A binder to this site on YgiN, a bacterial quinol monooxygenase, has to cover exposed hydrophobic side chains while accommodating the acids, bases and amides scattered among them. Burying the former is favorable, but burying the latter is costly unless they find partners to replace water.

The target sequence was: MANRTVSVLARITARPDKIEELKSLLLGLVAETRKENGCINYHLLHNNADPCDFTFVEEWASDSDIDSHFTTVHVQHAFSKAASLLAKEPDIQRFSIIG

The starting nanobody was: EVQLVESGGGLVQPGGSLRLSCAASGRTDSIDFMAWYRQAPGKGRELVAGIFANGVRLYADSVKGRFTISRDNAKNTLYLQMNSLRPEDTAVYYCVAFILEEDDDDDDDDEVLQYWGQGTLVTVSS

The two are predicted to dock like this:
């Protein structure tokens, strides 16, 4: 059987006065994350109806590639800057494609 | 110049509970993000839960609803309440603190300082 990839949806909500700052921070993750081994797709989406609402739509070769992603300098840098930008708890979930 | 000391690990049966503690000392006012990572035998480290300086929390999908991260700023102590433990939660659990040192002149000079504790072993076995 072919190896199955892991999909991720990461929902991230900006404080209303920090939308552009969060957007810039999240865009900074895209280029570095795409260089990681095991990163198949990494897209930042902005909700057309809610300017505070951002979503990463991601595809990874394995769970351990996602685990490694959270140990990288670019993610740890983002965590360090995010404290003043987030309105609520990020929601990061892993999925299997079934259709 | 942050020191982190974990405690609370041990042997527990599946379905049981443990509370991990991480006492922080030193430059604790500068900490931007604190977290628990874990490492199972033969595997890499994985993020379990984190808490930002403003109190916003982050959880790995595998522990949502079972684990609760919290921080007592008066005691400079990070906690992880682990309920409904499963054998796959068996790992060495590490407390970590991140401090961003910004250079006002150039964003490219920003450095993330990482401080890790020694780890505490949690074994979930019947």
């Amino acid at each position: 059987m072919a190896n199955r990839t892991v999909s991720v949806l990461a929902r991230i909500t900006a404080r209303p006065d920090k939308i552009e700052e969060l957007k810039s921070l999240l865009l900074g993750l895209v280029a570095e994350t795409r260089k990681e081994n095991g990163c198949i797709n990494y897209h930042l989406l902005h909700n057309n109806a809610d300017p505070c609402d951002f979503t990463f739509v991601e595809e990874w070769a394995s769970d351990s590639d996602i685990d490694s992603h959270f140990t990288t300098v670019h993610v740890q840098h983002a965590f360090s800057k995010a404290a003043s930008l987030l309105a609520k708890e990020p929601d990061i979930q892993r999925f299997s494609i079934i259709g | 110049e942050v020191q982190l000391v974990e405690s609370g690990g041990g042997l527990v049966q599946p379905g049981g509970s443990l509370r991990l503690s991480c006492a922080a000392s030193g430059r604790t006012d500068s900490i931007d993000f604190m977290a628990w990572y874990r490492q199972a035998p033969g595997k890499g480290r994985e993020l379990v839960a984190g808490i930002f300086a403003n109190g916003v929390r982050l959880y790995a999908d595998s522990v949502k609803g079972r684990f609760t991260i919290s921080r007592d700023n008066a005691k400079n102590t990070l906690y992880l309440q682990m309920n409904s433990l499963r054998p796959e939660d068996t790992a060495v659990y590490y407390c970590v603190a991140f401090i961003l040192e910004e250079d006002d002149d150039d964003d490219d000079d920003d450095e993330v300082l990482q401080y890790w504790g020694q780890g505490t072993l949690v074994t979930v076995s019947s």

All structures and binding outcomes described here were predicted by computation rather than measured. Residues are numbered sequentially along each chain, not by an antibody convention.

Initially, the binder's Phe33, Leu47, Phe52 and Leu58 gathered around Phe79 on a target helix. CDR2 extended along the target loop from Ala83 to Pro90, while CDR3 met the target's helical Gln76, His77 and Lys81. Each round changed the current lead, the best nanobody so far.

In round 1, changing Phe33 to Trp in CDR1 and Asn54 to Tyr in CDR2 was expected to reduce affinity. Trp33 lay against target Gln76 instead of Phe79, and Tyr54 lacked the asparagine's hydrogen bond to the backbone of target Ala83. The binder shifted, perhaps to accommodate the larger rings, and its Tyr37 lost a hydrogen bond to the backbone of target Phe70.

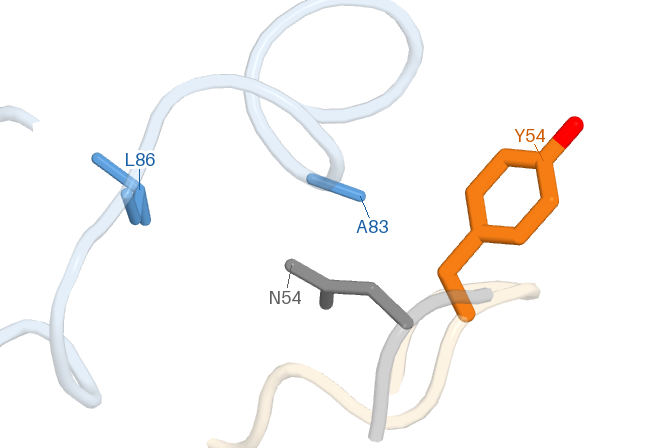
Asn54 to Tyr, with the old side chain gray, the new one orange and target Ala83 and Leu86 blue. Here and below, any dashes link polar atoms that lie close in one sampled model; the text follows the consensus of the predictions, so the two can differ.

Round 2 changed Asn54 to Ile and Leu58 to Lys, and predicted affinity fell sharply. No reliable binding arrangement emerged. Plausibly, isoleucine forfeited the hydrogen bond to target Ala83, while lysine brought charge into the hydrophobic patch of target Phe79, Pro90 and Ile92.

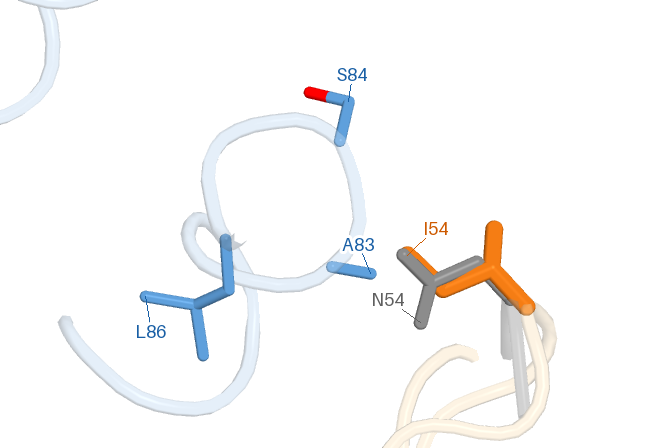
Asn54 to Ile, overlaid on the earlier pose beside target Ala83, Ser84 and Leu86.

Val56 to Ile and Arg57 to Thr, the CDR2 changes of round 3, were expected to enhance affinity. Both original residues had only grazed the target loop. Isoleucine, one carbon larger, rested against its Leu86, Lys88 and Glu89, and threonine hydrogen-bonded to Glu89. Either could have supplied the gain, and both entered the current lead.

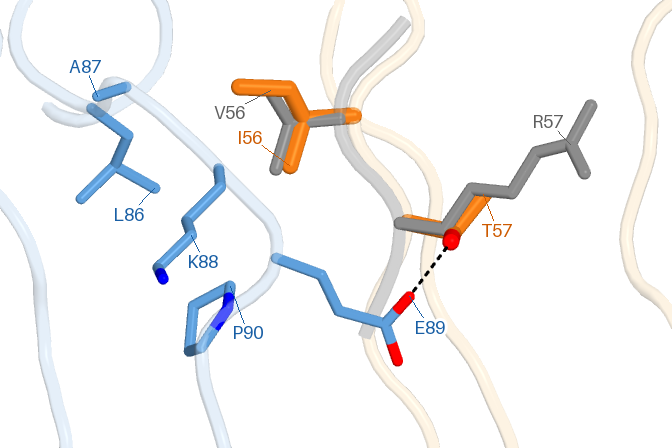
Val56 to Ile and Arg57 to Thr beside target Leu86 through Pro90.

A large loss of affinity was predicted in round 4 for Phe52 to Tyr in CDR2 with Leu100 to Val in CDR3. Both positions kept their partners, although binder Leu58 left target Ile92 and binder Asp61 lost a hydrogen bond to the backbone of target Arg94. A hydroxyl may be poorly suited to the nonpolar surface of target Phe79, Ala82, Ala83 and Leu86, but the shorter valine could also have contributed.

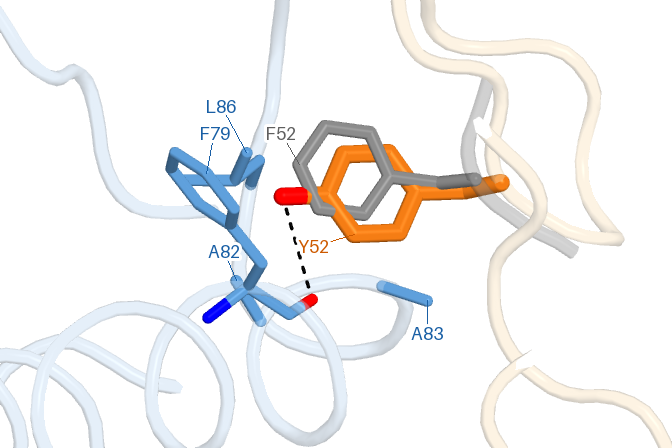
Phe52 to Tyr among target Phe79, Ala82, Ala83 and Leu86.

Round 5 combined Ile56 to Val with Gln114 to Asn in CDR3, leaving expected affinity about the same. Valine largely withdrew from the target loop, whereas the shorter amide kept its hydrogen bond to target Gln76 and added close contact with it. The effects were either small or offsetting, and neither change was kept.

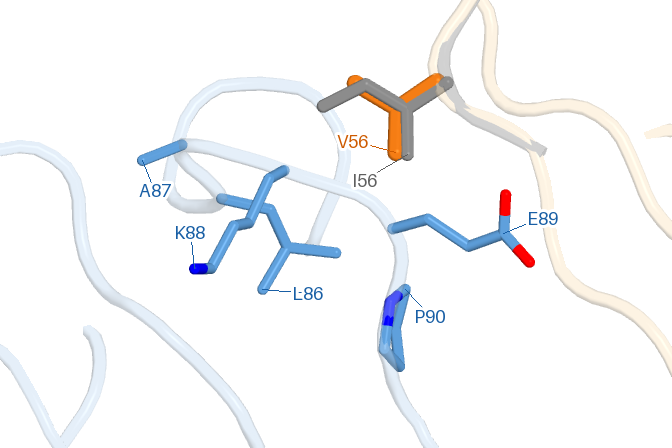
Ile56 to Val beside target Leu86 through Pro90.

In round 6, Phe52 to Val and Thr57 to Tyr were expected to reduce affinity greatly. Val52 still reached target Phe79 but no longer Ala82, Ala83 or Leu86, and Tyr57 touched target Glu89 without hydrogen bonding. The binder moved, possibly because valine could not fill the space vacated by the ring.

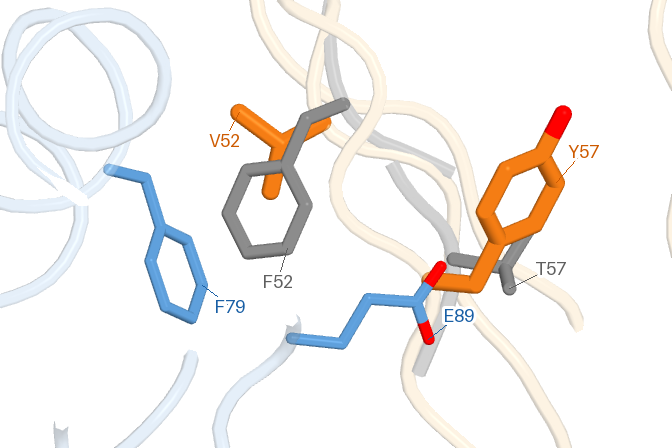
Phe52 to Val and Thr57 to Tyr near target Phe79 and Glu89, with the old binder overlaid on the new pose.

Thr57 to Lys and Phe98 to Tyr made little difference to predicted affinity in round 7, so the current lead stood. Lys57 lost the hydrogen bond to target Glu89 and formed no salt bridge despite its complementary charge. In CDR3, Tyr98 gained a hydrogen bond to target Gln76, which may have compensated.

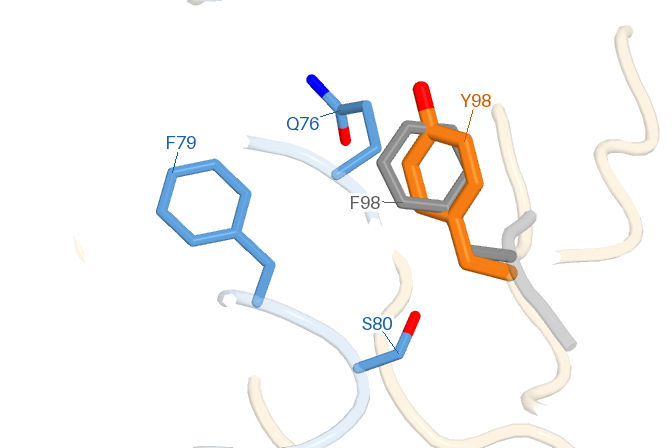
Phe98 to Tyr beside target Gln76, Phe79 and Ser80.

Round 8 introduced Leu58 to Tyr, Tyr59 to Thr, Asp110 to Gln and Val112 to Tyr, together expected to reduce affinity. Tyr58 retained target Ile92 but lost Phe79 and Pro90, and Thr59 scarcely reached target Glu89. In CDR3, Gln110 exchanged a salt bridge with target Lys81 for a hydrogen bond to His77, while Tyr112 bonded to target Gln76 as binder Gln114 let go. The new polar contacts apparently did not repay these losses.

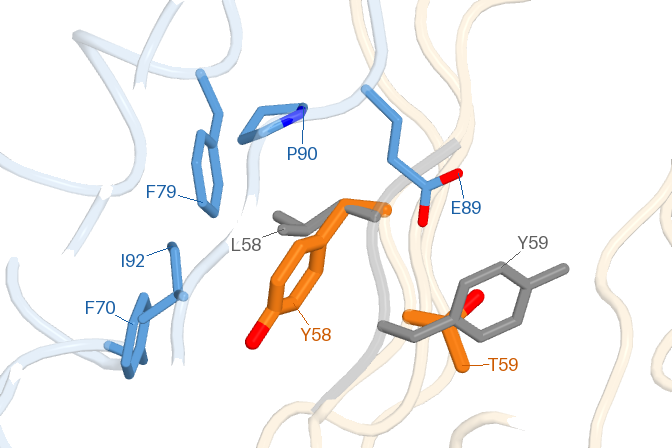
Leu58 to Tyr and Tyr59 to Thr with target Phe70, Phe79, Glu89, Pro90 and Ile92.

Predicted affinity dropped steeply in round 9 with Ala53 to Lys, Asn54 to Gln, Thr57 to Lys and Gln114 to Glu. Lys53 found no stable partner, and the other changes removed hydrogen bonds to target Ala83, Glu89 and Gln76, respectively. Glutamine shares asparagine's amide, so the lost bond at binder position 54 suggested that length mattered there.

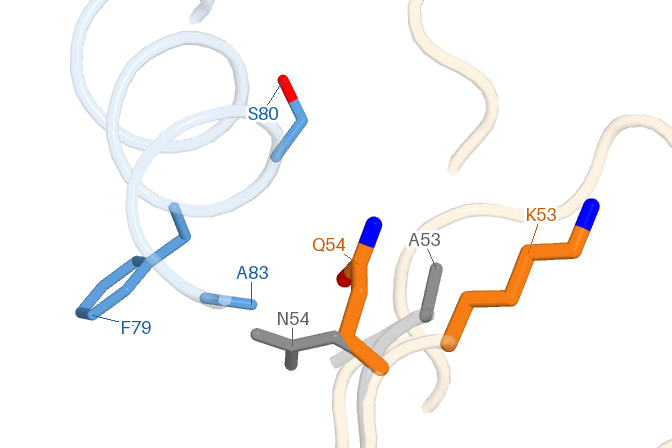
Asn54 to Gln and Ala53 to Lys near target Phe79, Ser80 and Ala83, with the old binder overlaid on the new pose.

Round 10 paired Asp32 to Asn in CDR1 with Ile56 to Val and was expected to reduce affinity. Asn32 stayed against target Ser80, while Val56 kept target Glu89 but lost Leu86 and Lys88. Because valine had been tolerated in round 5, removing the aspartate's charge may have mattered, although the contacts did not show why.

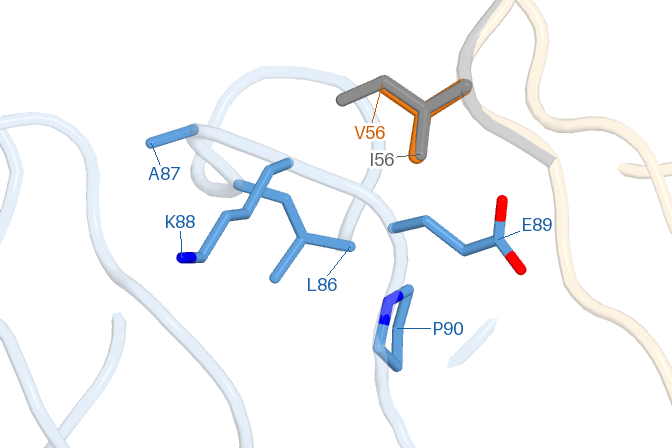
Ile56 to Val along the target loop from Leu86 to Pro90.

For round 11, Asp32 to Asn with Ile56 to Pro gave a much lower predicted affinity. Asn32 again touched target Ser80, but Pro56 lost target Leu86, and binder Leu58 lost target Ile92. Proline's constrained backbone may have distorted this stretch of CDR2.

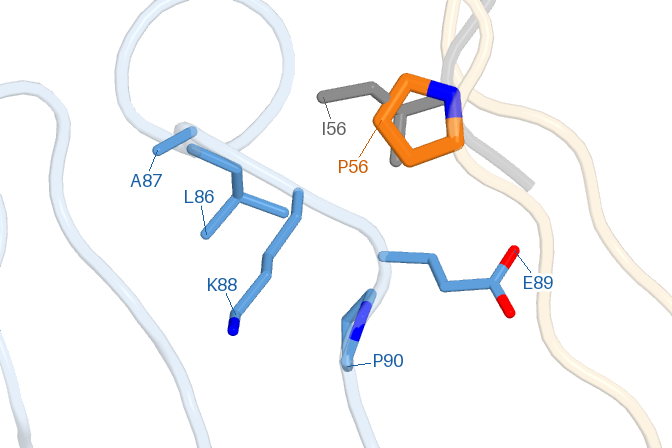
Ile56 to Pro beside target Leu86 through Pro90.

In round 12, Ile56 to Phe and Tyr59 to Thr were expected to enhance affinity, and both were carried forward. The new ring spanned target Leu86 through Glu89, adding Ala87, and binder Thr57 gained a backbone hydrogen bond with Glu89. This closer fit seemingly outweighed the loss of contact between binder position 59 and target Glu89, and between binder Phe52 and target Ala83 and Leu86.

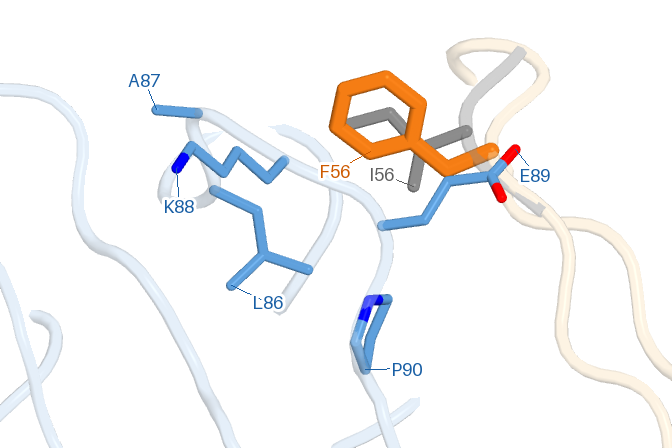
Ile56 to Phe beside target Leu86 through Pro90.

Round 13 changed Asp32 to Asn, Phe33 to Asp, Thr57 to Lys and Leu100 to Val, with a large expected reduction in affinity. Asp33 hardly reached target Phe79, Lys57 kept only the backbone bond with target Glu89, and Val100 moved from target Ser80 and Lys81 to Gln76. Replacing an aromatic ring with a carboxylate at the hydrophobic center was one likely cost among several.

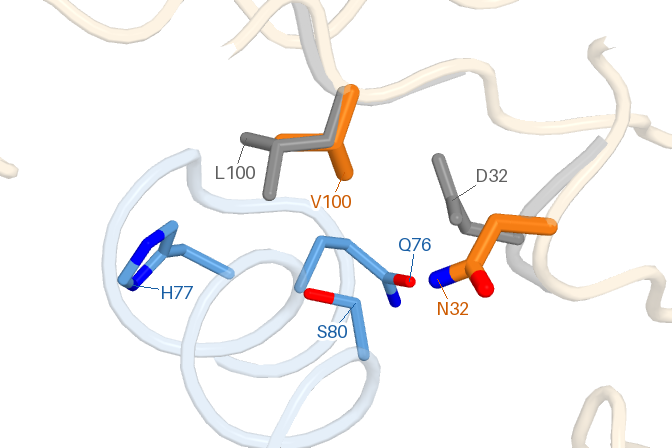
Leu100 to Val and Asp32 to Asn near target Gln76, His77 and Ser80, with the old binder overlaid on the new pose.

Asn54 to Asp and Asp110 to Tyr, in round 14, were expected to reduce affinity severely. The binder could not be placed with confidence, leaving the cause uncertain. Chemically, the changes removed the amide that had bonded to target Ala83 and the charge that had paired with target Lys81.

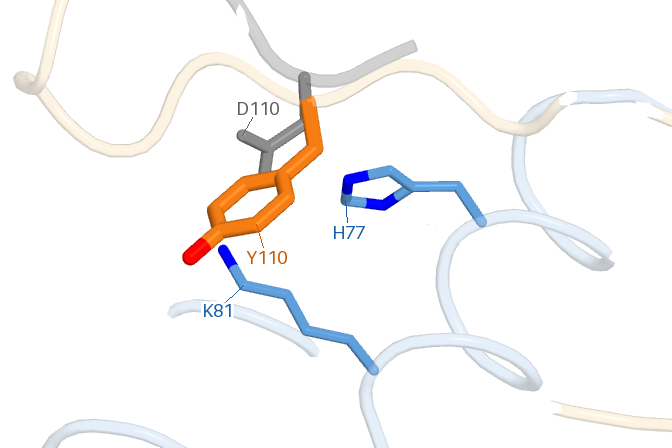
Asp110 to Tyr, overlaid on the earlier pose beside target His77 and Lys81.

Round 15 combined Asn54 to Asp, Phe56 to Ile, Asp110 to Tyr and Gln114 to Asn, a set that was expected to enhance affinity and became the current lead. Asp54 formed a salt bridge with target Arg15 and a hydrogen bond to the backbone of Ser84, both natural roles for a carboxylate. Tyr110 lay against target His77, and Asn114 maintained the bond to target Gln76. Ile56 gave up target Ala87, but binder Phe52 regained target Leu86, and the backbone bond with target Glu89 passed from binder Thr57 to Thr59. The contrast with round 14 implied that the Asp54 and Tyr110 pair depended on Ile56, Asn114 or both.

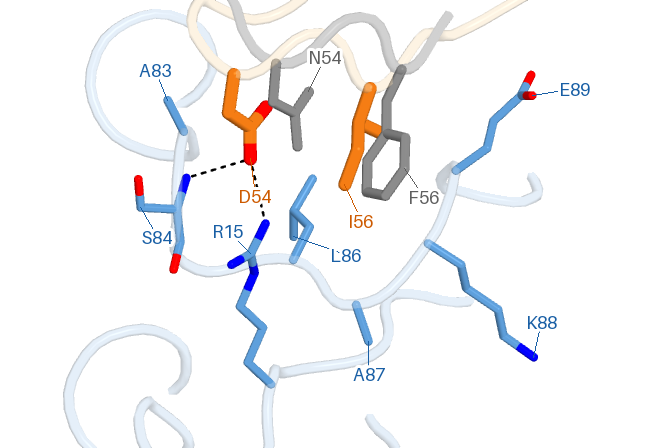
Phe56 to Ile and Asn54 to Asp with target Arg15, Ala83, Ser84 and Leu86 through Glu89.

In round 16, Asp32 to Asn, Asp54 to Asn, Ile56 to Val and Tyr110 to Asp greatly reduced predicted affinity. Asn54 recovered the bond to target Ala83 at the expense of Arg15 and Ser84, and Val56 lost target Leu86 and Lys88. Asp110 left target His77 to pair with Lys81, but binder Glu102 lost its own bridge to that lysine, so the exchange probably gained little.

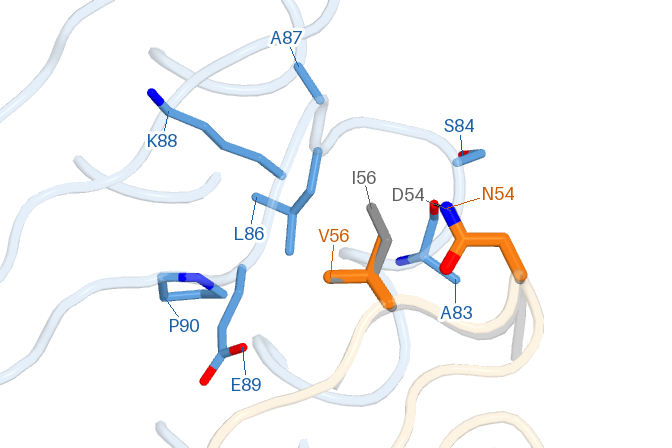
Ile56 to Val and Asp54 to Asn with target Ala83, Ser84 and Leu86 through Pro90.

Asp32 to Thr and Leu58 to Arg followed in round 17 and were expected to weaken binding substantially. No dependable model of the complex resulted. As in round 2, a positive charge directed at target Phe79, Pro90 and Ile92 was a reasonable suspect, though neither round isolated it.

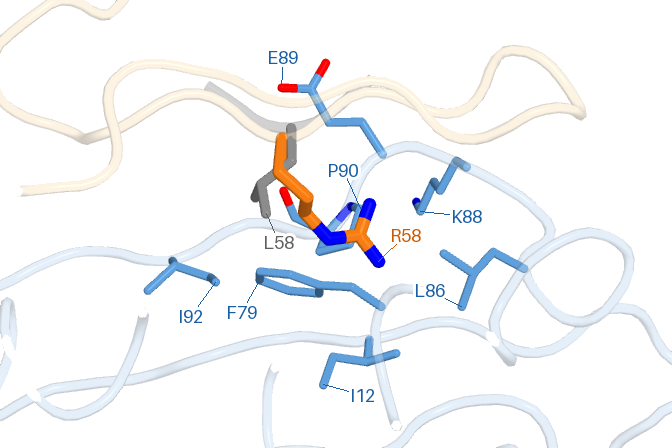
Leu58 to Arg, overlaid on the earlier pose near target residues including Phe79, Pro90 and Ile92.

Round 18 changed Asp32 to Asn and Asn114 to Gln, and expected affinity fell far below that of the current lead. In a shifted pose, Asn32 left target Ser80 to hydrogen-bond with Gln76, which Gln114 no longer engaged. Binder Phe33 lost target Phe79, and binder Tyr37 lost its contacts with target Phe70 and Thr71. The new bonds thus appeared to come at the cost of the central fit.

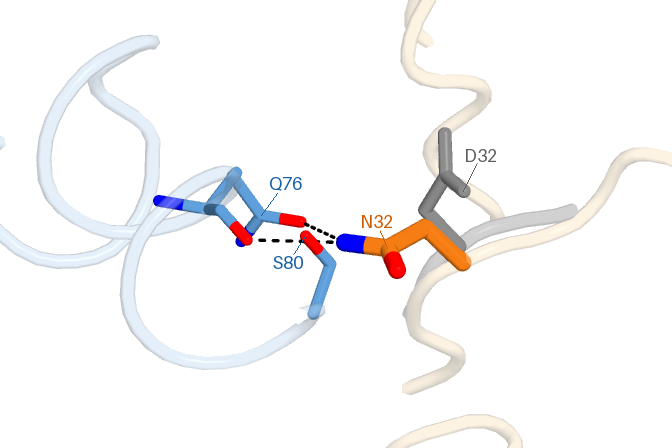
Asp32 to Asn near target Gln76 and Ser80, with the old binder overlaid on the new pose.

With Phe52 to Tyr and Thr57 to Val, round 19 was expected to reduce affinity strongly. The pose was too uncertain to interpret. Valine lacks the hydroxyl available to bond with target Glu89, and tyrosine would again have brought a polar group toward target Phe79 and Leu86.

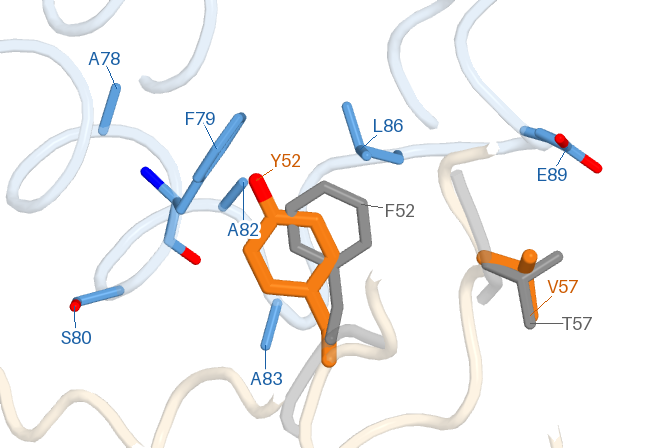
Phe52 to Tyr and Thr57 to Val, overlaid on the earlier pose near target residues including Phe79, Ala82, Leu86 and Glu89.

The best design overall came from round 15, with a confidently modelled interface and a predicted affinity far above that of the start. It carried Asn54 to Asp, Val56 to Ile, Arg57 to Thr, Tyr59 to Thr, Asp110 to Tyr and Gln114 to Asn.

Its sequence was: EVQLVESGGGLVQPGGSLRLSCAASGRTDSIDFMAWYRQAPGKGRELVAGIFADGITLTADSVKGRFTISRDNAKNTLYLQMNSLRPEDTAVYYCVAFILEEDDDDDDDYEVLNYWGQGTLVTVSS

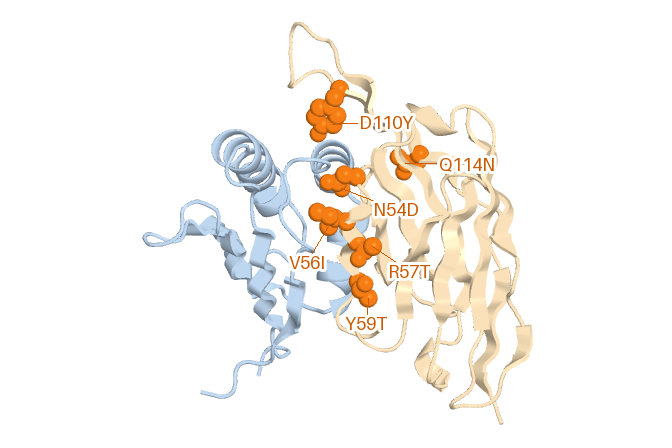
The final complex, with the target pale blue, the binder pale orange and side chains that differ from the start as orange spheres.

The predictions favored a hydrophobic center of binder Phe33, Leu47, Phe52 and Leu58 around target Phe79. Along the target loop, they favored a sizeable nonpolar side chain at binder position 56, threonines at 57 and 59 to bond with target Glu89, and a short polar residue at 54. Aspartate there reached target Arg15 when the binder also carried Ile56 and Asn114. On the helical side, the preferred binder offered an amide at 114 to target Gln76, Leu100, Tyr110 and Val112 to target His77, and a CDR3 carboxylate to target Lys81.

Because changes came in groups, preferences at single positions remain inferences. With that caution, the predictions favored retaining binder Asp32, since every design that replaced it fared worse, and avoiding proline at 56. Most consistently, they favored keeping charges, hydroxyls and large changes of size away from binder positions 33, 52 and 58.